Side-chain edits in a minibinder against a Pseudomonas peptidase

The target is a peptidase from Pseudomonas, possibly a single domain of it. The site is one face of a helix, together with neighbouring loops and a strand.

Target sequence: MALHIKRQALEQVLAHARRDHPIETCGIVASSLAGQVATRVVPMRNQAASTTFFQFDSREQLQVFRSLEERNEFHQAIYHSHTASEAYPSQDDVEYAGYPEAHHLIVSTWERTKEPVRSFRVLHGKVIEESISILE

Starting binder, 73 residues: MKKPSKEQLKEFEKLAKEFLKWLKDNKDASKEEIEKAFDDFLEQFLDLLDKYGLEFDPFIPYVRKILRIVKKR

Folding the sequences together gives this model.
Amino acid sequence: MALHIKRQALEQVLAHARRDHPIETCGIVASSLAGQVATRVVPMRNQAASTTFFQFDSREQLQVFRSLEERNEFHQAIYHSHTASEAYPSQDDVEYAGYPEAHHLIVSTWERTKEPVRSFRVLHGKVIEESISILE
Amino acid sequence: MKKPSKEQLKEFEKLAKEFLKWLKDNKDASKEEIEKAFDDFLEQFLDLLDKYGLEFDPFIPYVRKILRIVKKR
């Protein structure tokens, strides 16, 4: 299943990743329950503050999910950046994936990357790449 | 991702069950009263995560379900 995402949302994700380079960025892109198009970027703090790993803060996660419910939204995509590798899930990304219902959007800010934006599903150790359908 | 033990899950389940029972027993509660009780539940939930070094992620489906129940009140 393709990730459907608004261009403005994807640009916000990229801008966030570039601004914070070389610290990995992370967050979600919310959709309405009716539309299932990733539209609203919710940047989140990388509690690990790391160049090679990301981790959400549980209190921030709770606040975000309260907001999603109040707004009738779904965590359509979870995103994070890679700063020194391609936009492909690392072994740690796969092992520590916790969002089976979300698309995993990975962006690379590595200067040598050939494919800076990719989307996956990560299900019990399996990585399934999916296309990205950008909506205006 | 660290998964909770069966005994840790029972503690989370007891916490959630106590809150849901409060909702059932307090049908006349105001929105402010419900919000206060829910915030108290959420703080205890976060305290348990911290106590056991657990991640939020495995609990997302349960938290979303409780959020939906509170929203309908």
């Amino acid at each position: 299943m393709a990730l459907h995402i608004k261009r403005q949302a994807l640009e916000q994700v990229l801008a966030h990743a570039r601004r914070d380079h070389p610290i990995e960025t992370c967050g979600i892109v919310a959709s309405s329950l009716a539309g299932q198009v990733a539209t609203r970027v919710v940047p989140m703090r990388n509690q690990a503050a790391s160049t090679t790993f990301f981790q959400f803060d549980s209190r921030e996660q709770l606040q975000v999910f309260r907001s999603l419910e109040e707004r009738n939204e779904f965590h359509q995509a979870i995103y994070h950046s890679h700063t020194a590798s391609e936009a492909y899930p690392s072994q740690d990304d796969v092992e520590y994936a916790g969002y089976p219902e979300a698309h995993h959007l990975i962006v690379s800010t590595w200067e040598r990357t050939k494919e800076p934006v990719r989307s996956f599903r990560v299900l019990h150790g399996k990585v399934i790449e999916e296309s990205i359908s950008i909506l205006e | 991702m660290k998964k909770p033990s069966k005994e840790q899950l029972k503690e989370f389940e007891k916490l959630a069950k106590e809150f849901l029972k409060w909702l059932k027993d307090n049908k006349d509660a105001s929105k402010e009263e419900i919000e206060k009780a829910f915030d108290d539940f959420l703080e205890q939930f976060l305290d348990l995560l911290d106590k056991y070094g657990l991640e939020f992620d495995p609990f997302i489906p349960y938290v979303r379900k409780i959020l939906r129940i509170v929203k309908k009140r």

On the target helix, hydrophobic Leu62 and Phe65 lie among Ser58, Arg59, Gln61, Arg66 and Glu69, with the loop bearing Gly98 and Tyr99 nearby. All structures and binding effects described here are model predictions, not experimental findings. Each round edits the reference, meaning the best binder so far, initially the starting design.

Round 1 changes leucine 67 to proline in the binder's third helix, where the leucine rests against target Phe65, Arg66 and Glu69. The prediction is a large loss for binding, with no reliable pose. Proline lacks a backbone amide hydrogen and probably disrupts the helix.

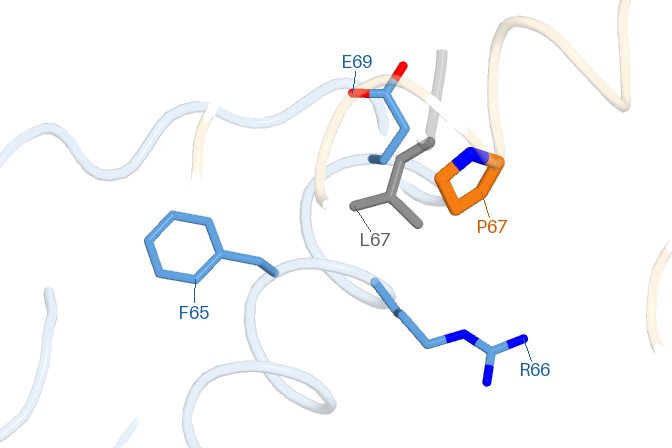
Leucine 67 to proline, overlaid on the earlier pose near target Phe65, Arg66 and Glu69, with the old side chain gray, the new orange and target residues blue. Each close-up shows one of several predicted models, with close polar atoms joined by dashes; the text follows the consensus of the predictions, so the two can differ.

Round 2 changes leucine 42 to isoleucine in the second helix, where the leucine contacts target Leu62 and Arg66. Affinity is estimated to be lower than the reference's. Isoleucine keeps only Leu62, while binder Leu46 loses target Leu62 and binder Phe56 loses target Phe65. Branching near the backbone may obstruct neighbouring packing.

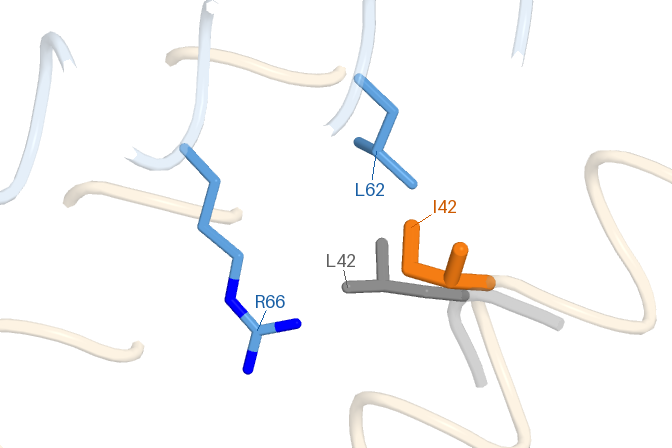
Leucine 42 to isoleucine, with target Leu62 and Arg66.

Round 3 changes aspartate 57 to glycine in the third helix. The aspartate hydrogen-bonds to target Gln61 and lies against Gly98 and Tyr99. Predicted affinity goes down. Glycine only grazes these residues, and the missing hydrogen bond is a plausible cause.

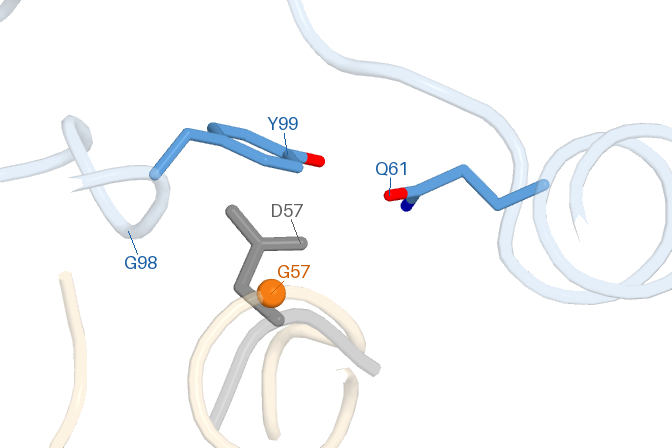
Aspartate 57 to glycine, with target Gln61, Gly98 and Tyr99.

Round 4 combines leucine 46 to isoleucine, phenylalanine 56 to glutamate and aspartate 57 to glutamate. Binder Leu46 covers target Ser58, Arg59 and Leu62; the loop residue Phe56 covers target Ser58, Gln61, Leu62 and Phe65; Asp57 bonds to target Gln61. Modelled engagement fades sharply, leaving no dependable pose. Charge against a hydrophobic patch could be responsible, but the edits cannot be separated.

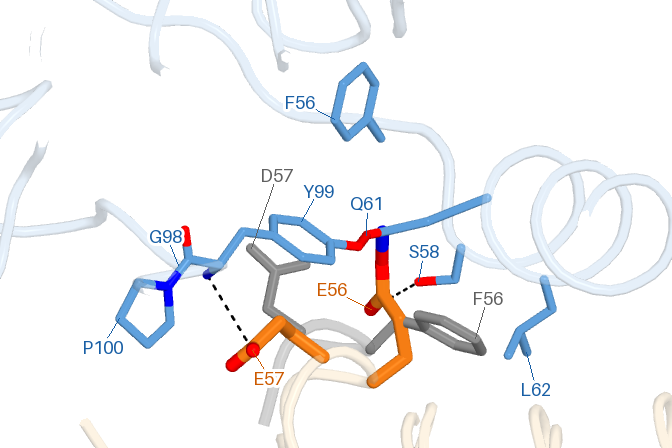
Phenylalanine 56 and aspartate 57 to glutamate, with target Phe56, Ser58, Gln61, Leu62 and Gly98 to Pro100.

Round 5 changes isoleucine 60 to glutamate in the third helix, facing target Phe65 and Tyr99. The variant is predicted to bind about as well as the reference, which is retained. Glutamate touches both rings, perhaps through its methylene groups. Binder Asp57 gains a hydrogen bond to target Tyr99, possibly offsetting packing lost elsewhere.

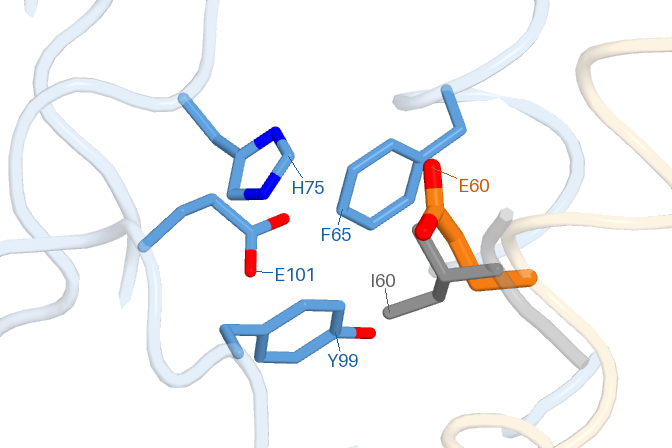
Isoleucine 60 to glutamate, with target Phe65, His75, Tyr99 and Glu101.

Round 6 changes leucine 46 to tyrosine in the second helix, over target Ser58, Arg59 and Leu62. This is a predicted loss for binding. Tyrosine contacts only Arg59, suggesting that its ring is too large for the leucine's seat.

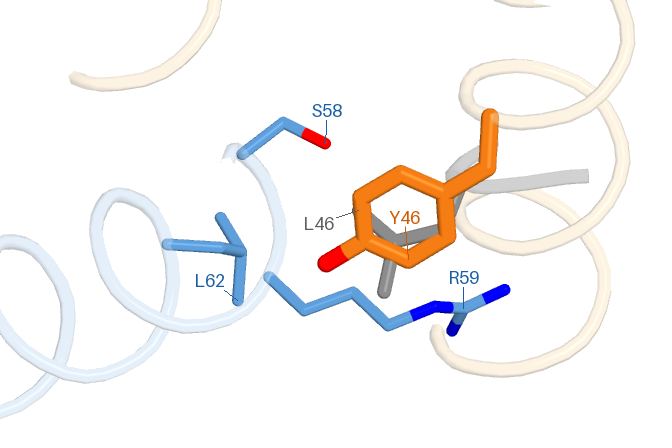
Leucine 46 to tyrosine, with target Ser58, Arg59 and Leu62.

Round 7 combines leucine 42 to asparagine, leucine 46 to valine and isoleucine 60 to lysine. Together the old residues cover target Ser58, Arg59, Leu62, Phe65, Arg66 and Tyr99. Estimated affinity is far below the reference's, and the binder cannot be placed with confidence. Altering so much nonpolar surface at once may be the cause; no single edit can be blamed.

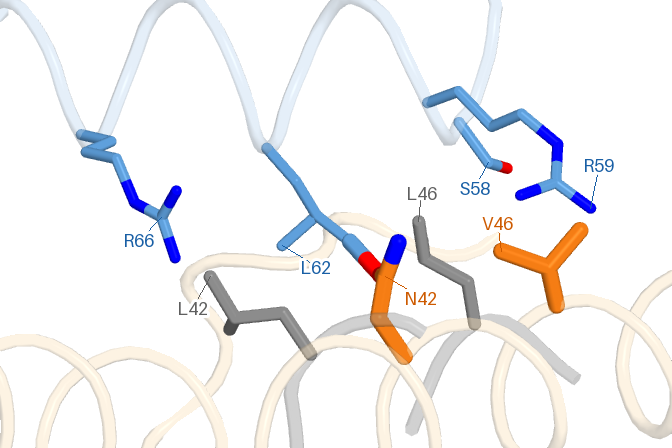
Leucine 46 to valine and leucine 42 to asparagine, with target Ser58, Arg59, Leu62 and Arg66.

Round 8 changes aspartate 57 to phenylalanine, replacing the partner of target Gln61, Gly98 and Tyr99. Computed affinity drops. The ring reaches target Ile78 and Tyr96 instead, and binder Leu67 loses target Phe65 and Arg66. As with glycine, a side chain unable to hydrogen-bond seems a poor substitute.

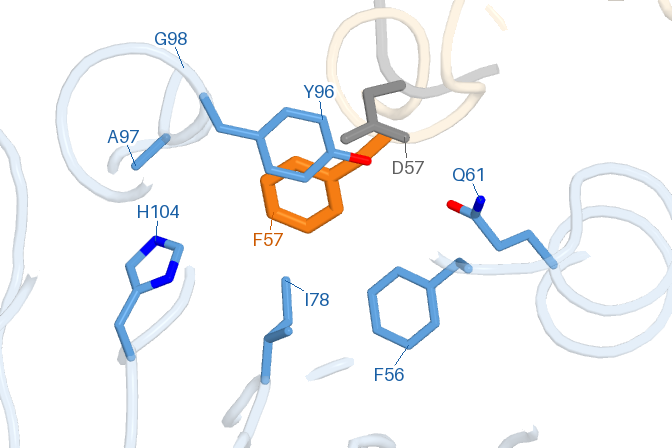
Aspartate 57 to phenylalanine, with target residues including Gln61, Ile78, Tyr96 and Gly98.

Round 9 changes leucine 49 to asparagine in the second helix, where the leucine just brushes target Ser58. Engagement is expected to weaken. Asparagine is equally peripheral, and although binder Asp47 and Asp50 gain salt bridges to target Arg59, binder Phe56 and Leu67 both lose target Phe65. The leucine may support the binding face from within.

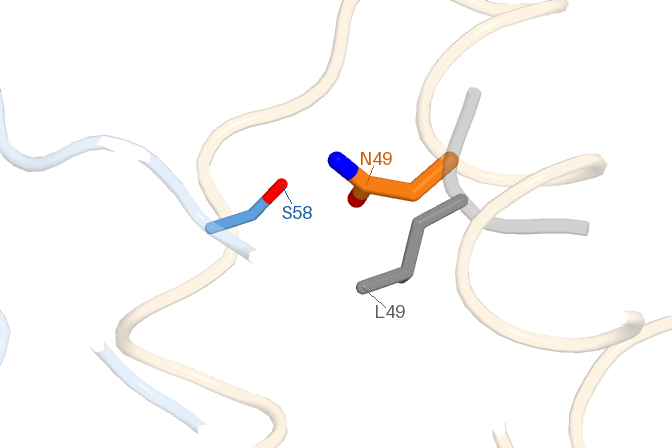
Leucine 49 to asparagine, with target Ser58.

Round 10 changes leucine 42 to glycine, at the position contacting target Leu62 and Arg66. The variant is predicted to bind far better and becomes the reference. Glycine hardly meets Leu62, but binder Phe38 now packs against that target residue. Removing the side chain may let the helices settle together, which would fit the poorer result with isoleucine.

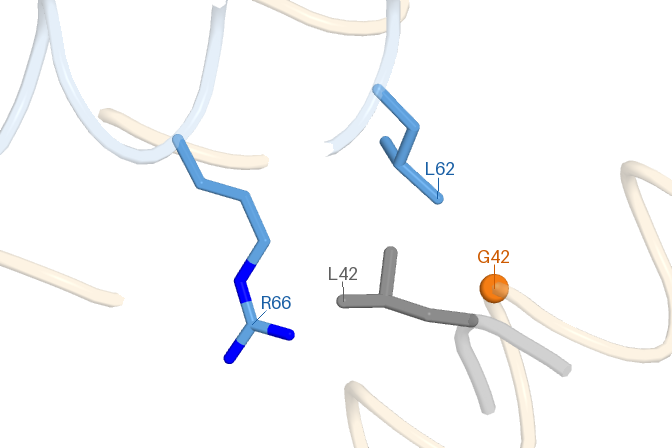
Leucine 42 to glycine, with target Leu62 and Arg66.

Round 11, with binder Gly42 in place, changes leucine 49 to alanine at the marginal contact with target Ser58. The prediction is a loss for binding. Alanine makes no lasting contact, and despite gains elsewhere, binder Phe56 again loses target Phe65. This too suggests a supporting role for the leucine.

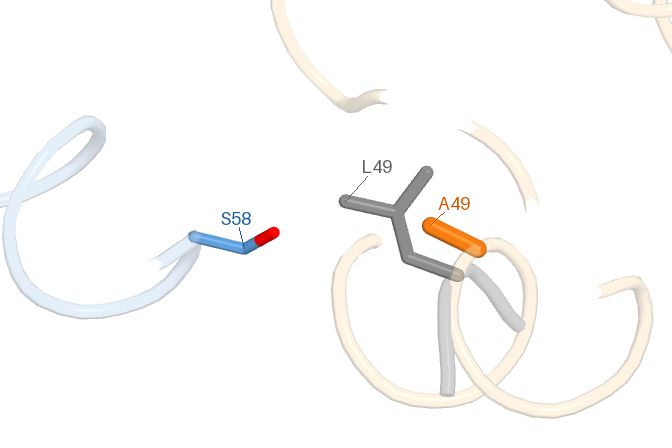
Leucine 49 to alanine, with target Ser58.

Round 12 combines methionine 1 to isoleucine, phenylalanine 56 to histidine and isoleucine 60 to phenylalanine. The old residues touch, respectively, target Tyr96, the patch around Leu62, and Phe65 with Tyr99. Estimated affinity is much lower than the reference's, with no trustworthy pose. Reshaping both sides of the Phe65 contact may contribute, though no edit is isolated.

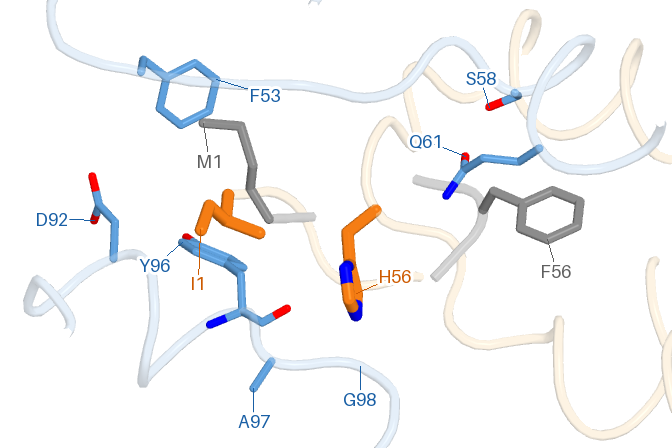
Phenylalanine 56 to histidine and methionine 1 to isoleucine, overlaid on the earlier pose, with target residues including Ser58, Gln61 and Tyr96.

Round 13 changes glutamate 35 to leucine in the second helix, which at this point only skims target Arg66. Predicted affinity is flat, and the reference stands. Leucine is just as distant, so this position probably contributes little here.

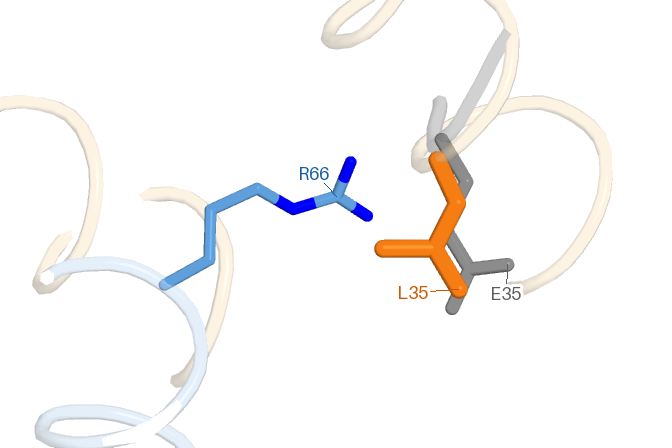
Glutamate 35 to leucine, with target Arg66.

Round 14 combines phenylalanine 56 to methionine, leucine 67 to histidine and lysine 71 to leucine. Binder Phe56 and Leu67 both touch target Phe65, while Lys71 hydrogen-bonds to target Asn72 and the Glu69 backbone. Modelled engagement diminishes. Neither methionine nor histidine reaches Phe65, and the new leucine lies against target Glu69 and Glu70 without the hydrogen bonds. Any of these losses could matter.

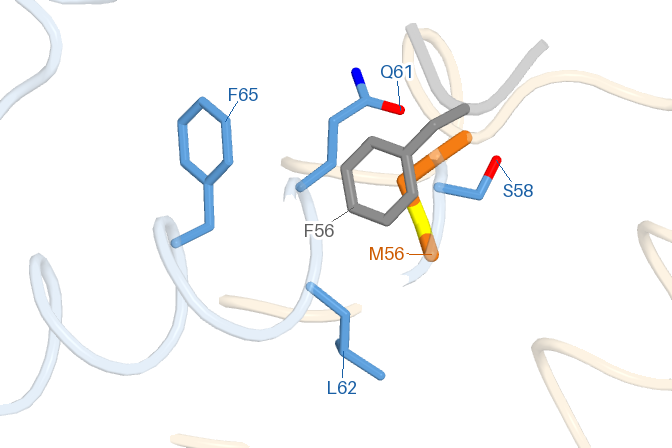
Phenylalanine 56 to methionine, with target Ser58, Gln61, Leu62 and Phe65.

Round 15 changes isoleucine 60 to asparagine, opposite target Phe65 and Tyr99. Relative to the reference, predicted binding is far worse. Asparagine finds no stable contact, the pose shifts, and binder Pro58 takes over both rings. Since glutamate was tolerated earlier, insufficient reach is a likelier explanation than polarity alone.

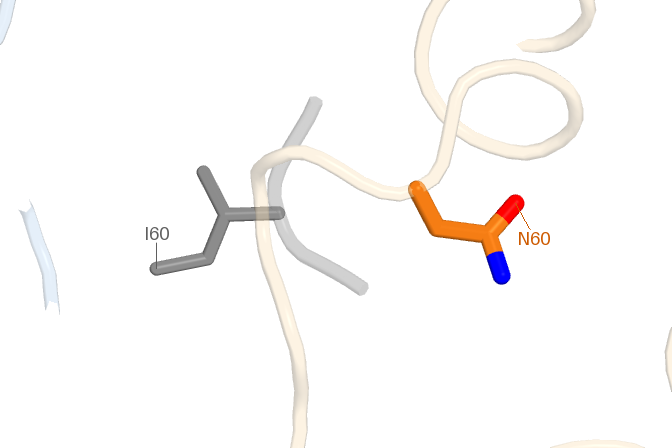
Isoleucine 60 to asparagine, with the old binder overlaid on the new pose and no target residue near enough to draw.

Round 16 combines glycine 53 to proline, isoleucine 60 to leucine and leucine 67 to phenylalanine. The glycine sits in a loop without steady target contact; binder Ile60 touches target Phe65 and Tyr99, and Leu67 touches target Phe65, Arg66 and Glu69. The combination is a predicted gain for binding, and all three edits enter the reference. Proline stays clear of the target, Leu60 keeps both rings, and Phe67 adds target Leu62. Binder Phe45 replaces Phe38 on target Leu62, binder Glu35 replaces Asp39 in pairing with target Arg66, and binder Asp57 bonds to the target Tyr99 backbone. Fuller packing or a stiffer loop could help, but the credit cannot be divided.

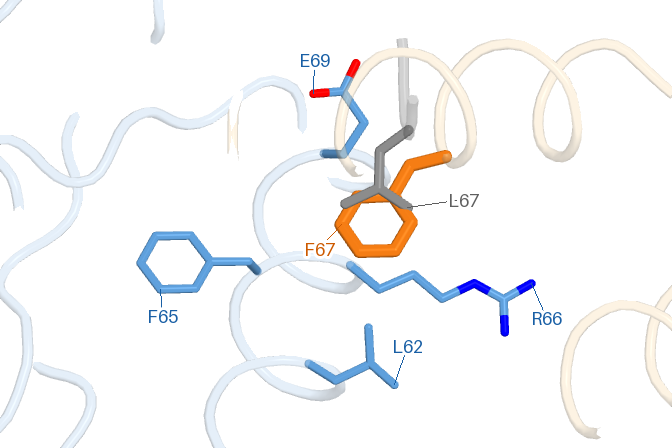
Leucine 67 to phenylalanine, with target Leu62, Phe65, Arg66 and Glu69.

Round 17 changes phenylalanine 56 to valine, where the ring spans target Gln61, Leu62 and Phe65. Affinity is estimated to be far lower than the reference's, and no convincing pose emerges. Valine is hydrophobic but probably too small to bridge this patch.

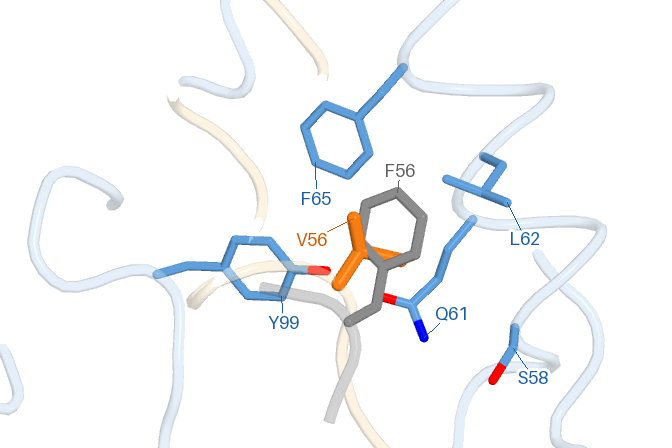
Phenylalanine 56 to valine, with target Ser58, Gln61, Leu62, Phe65 and Tyr99.

Round 18 changes arginine 68 to lysine in the third helix, where the arginine lies along target Glu69 and forms a salt bridge with it. Computed affinity holds level, and the arginine stays. Lysine keeps the packing without the bridge, suggesting that this ion pair is dispensable.

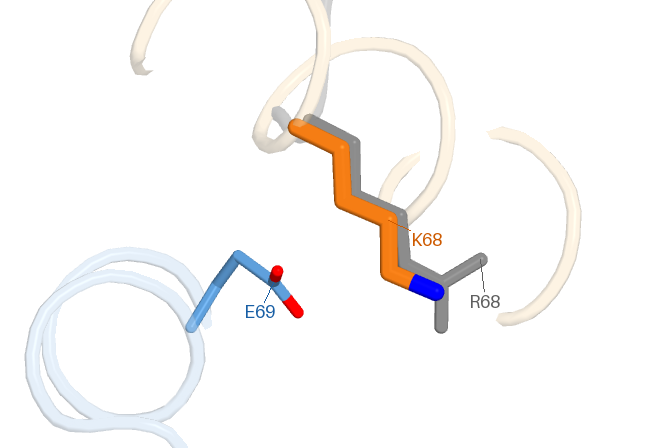
Arginine 68 to lysine, with target Glu69.

Round 19 combines serine 5 to threonine, arginine 64 to methionine and phenylalanine 67 to leucine. The serine has no persistent target contact, the arginine pairs with target Glu69, and the phenylalanine covers target Leu62, Phe65, Arg66 and Glu69. Engagement is predicted to decline. Threonine remains uninvolved, methionine touches target His75, and leucine keeps only Arg66 and Glu69. The lost salt bridge and the reduced hydrophobic cover are both plausible causes.

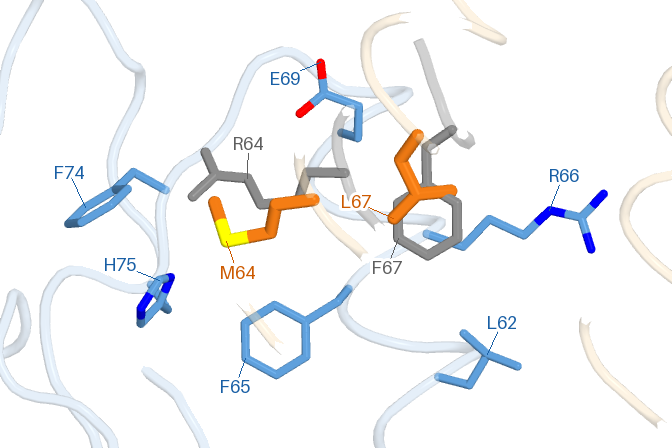
Phenylalanine 67 to leucine and arginine 64 to methionine, with target Leu62, Phe65, Arg66, Glu69, Phe74 and His75.

The best design overall comes from round 16 and carries Gly42, Pro53, Leu60 and Phe67. It is predicted to bind far better than the starting binder, with a confidently modelled interface.

Final binder: MKKPSKEQLKEFEKLAKEFLKWLKDNKDASKEEIEKAFDDFGEQFLDLLDKYPLEFDPFLPYVRKIFRIVKKR

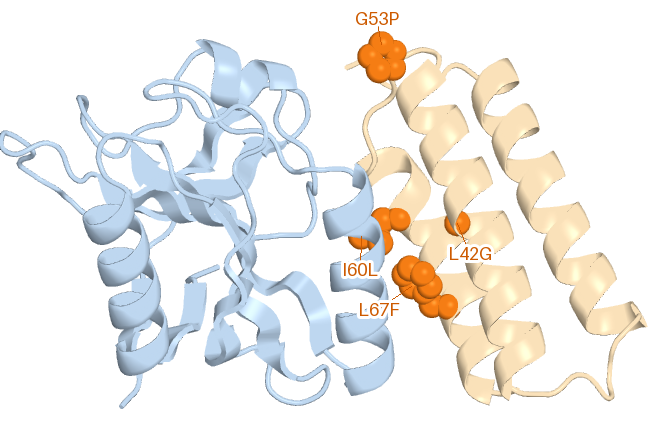
The final complex, with the target pale blue, the binder pale orange and side chains that differ from the start as orange spheres.

The predictions favor a binder that closely covers target Leu62 and Phe65. On the binder, this means phenylalanine at 56, leucine at 46 and a side chain long enough to reach target Phe65 and Tyr99 at 60. Phenylalanine at 67 extends that cover, although its benefit is never isolated. The clearest predicted gain comes from emptying position 42 to glycine, while leucine at 49 appears to support the interface indirectly.

Around this core, the predictions favor binder Asp57 as a hydrogen-bonding partner for target Gln61 or Tyr99. Binder Glu43 pairs with target Arg59, and binder Arg64 and Lys71 face target Glu69 and Asn72, though none is tested alone. Positions 35 and 68 tolerate the substitutions tried. The binder edits to avoid, by these predictions, are proline at 67, isoleucine at 42, tyrosine at 46, smaller residues at 49 or 56, glycine or phenylalanine at 57, and asparagine at 60.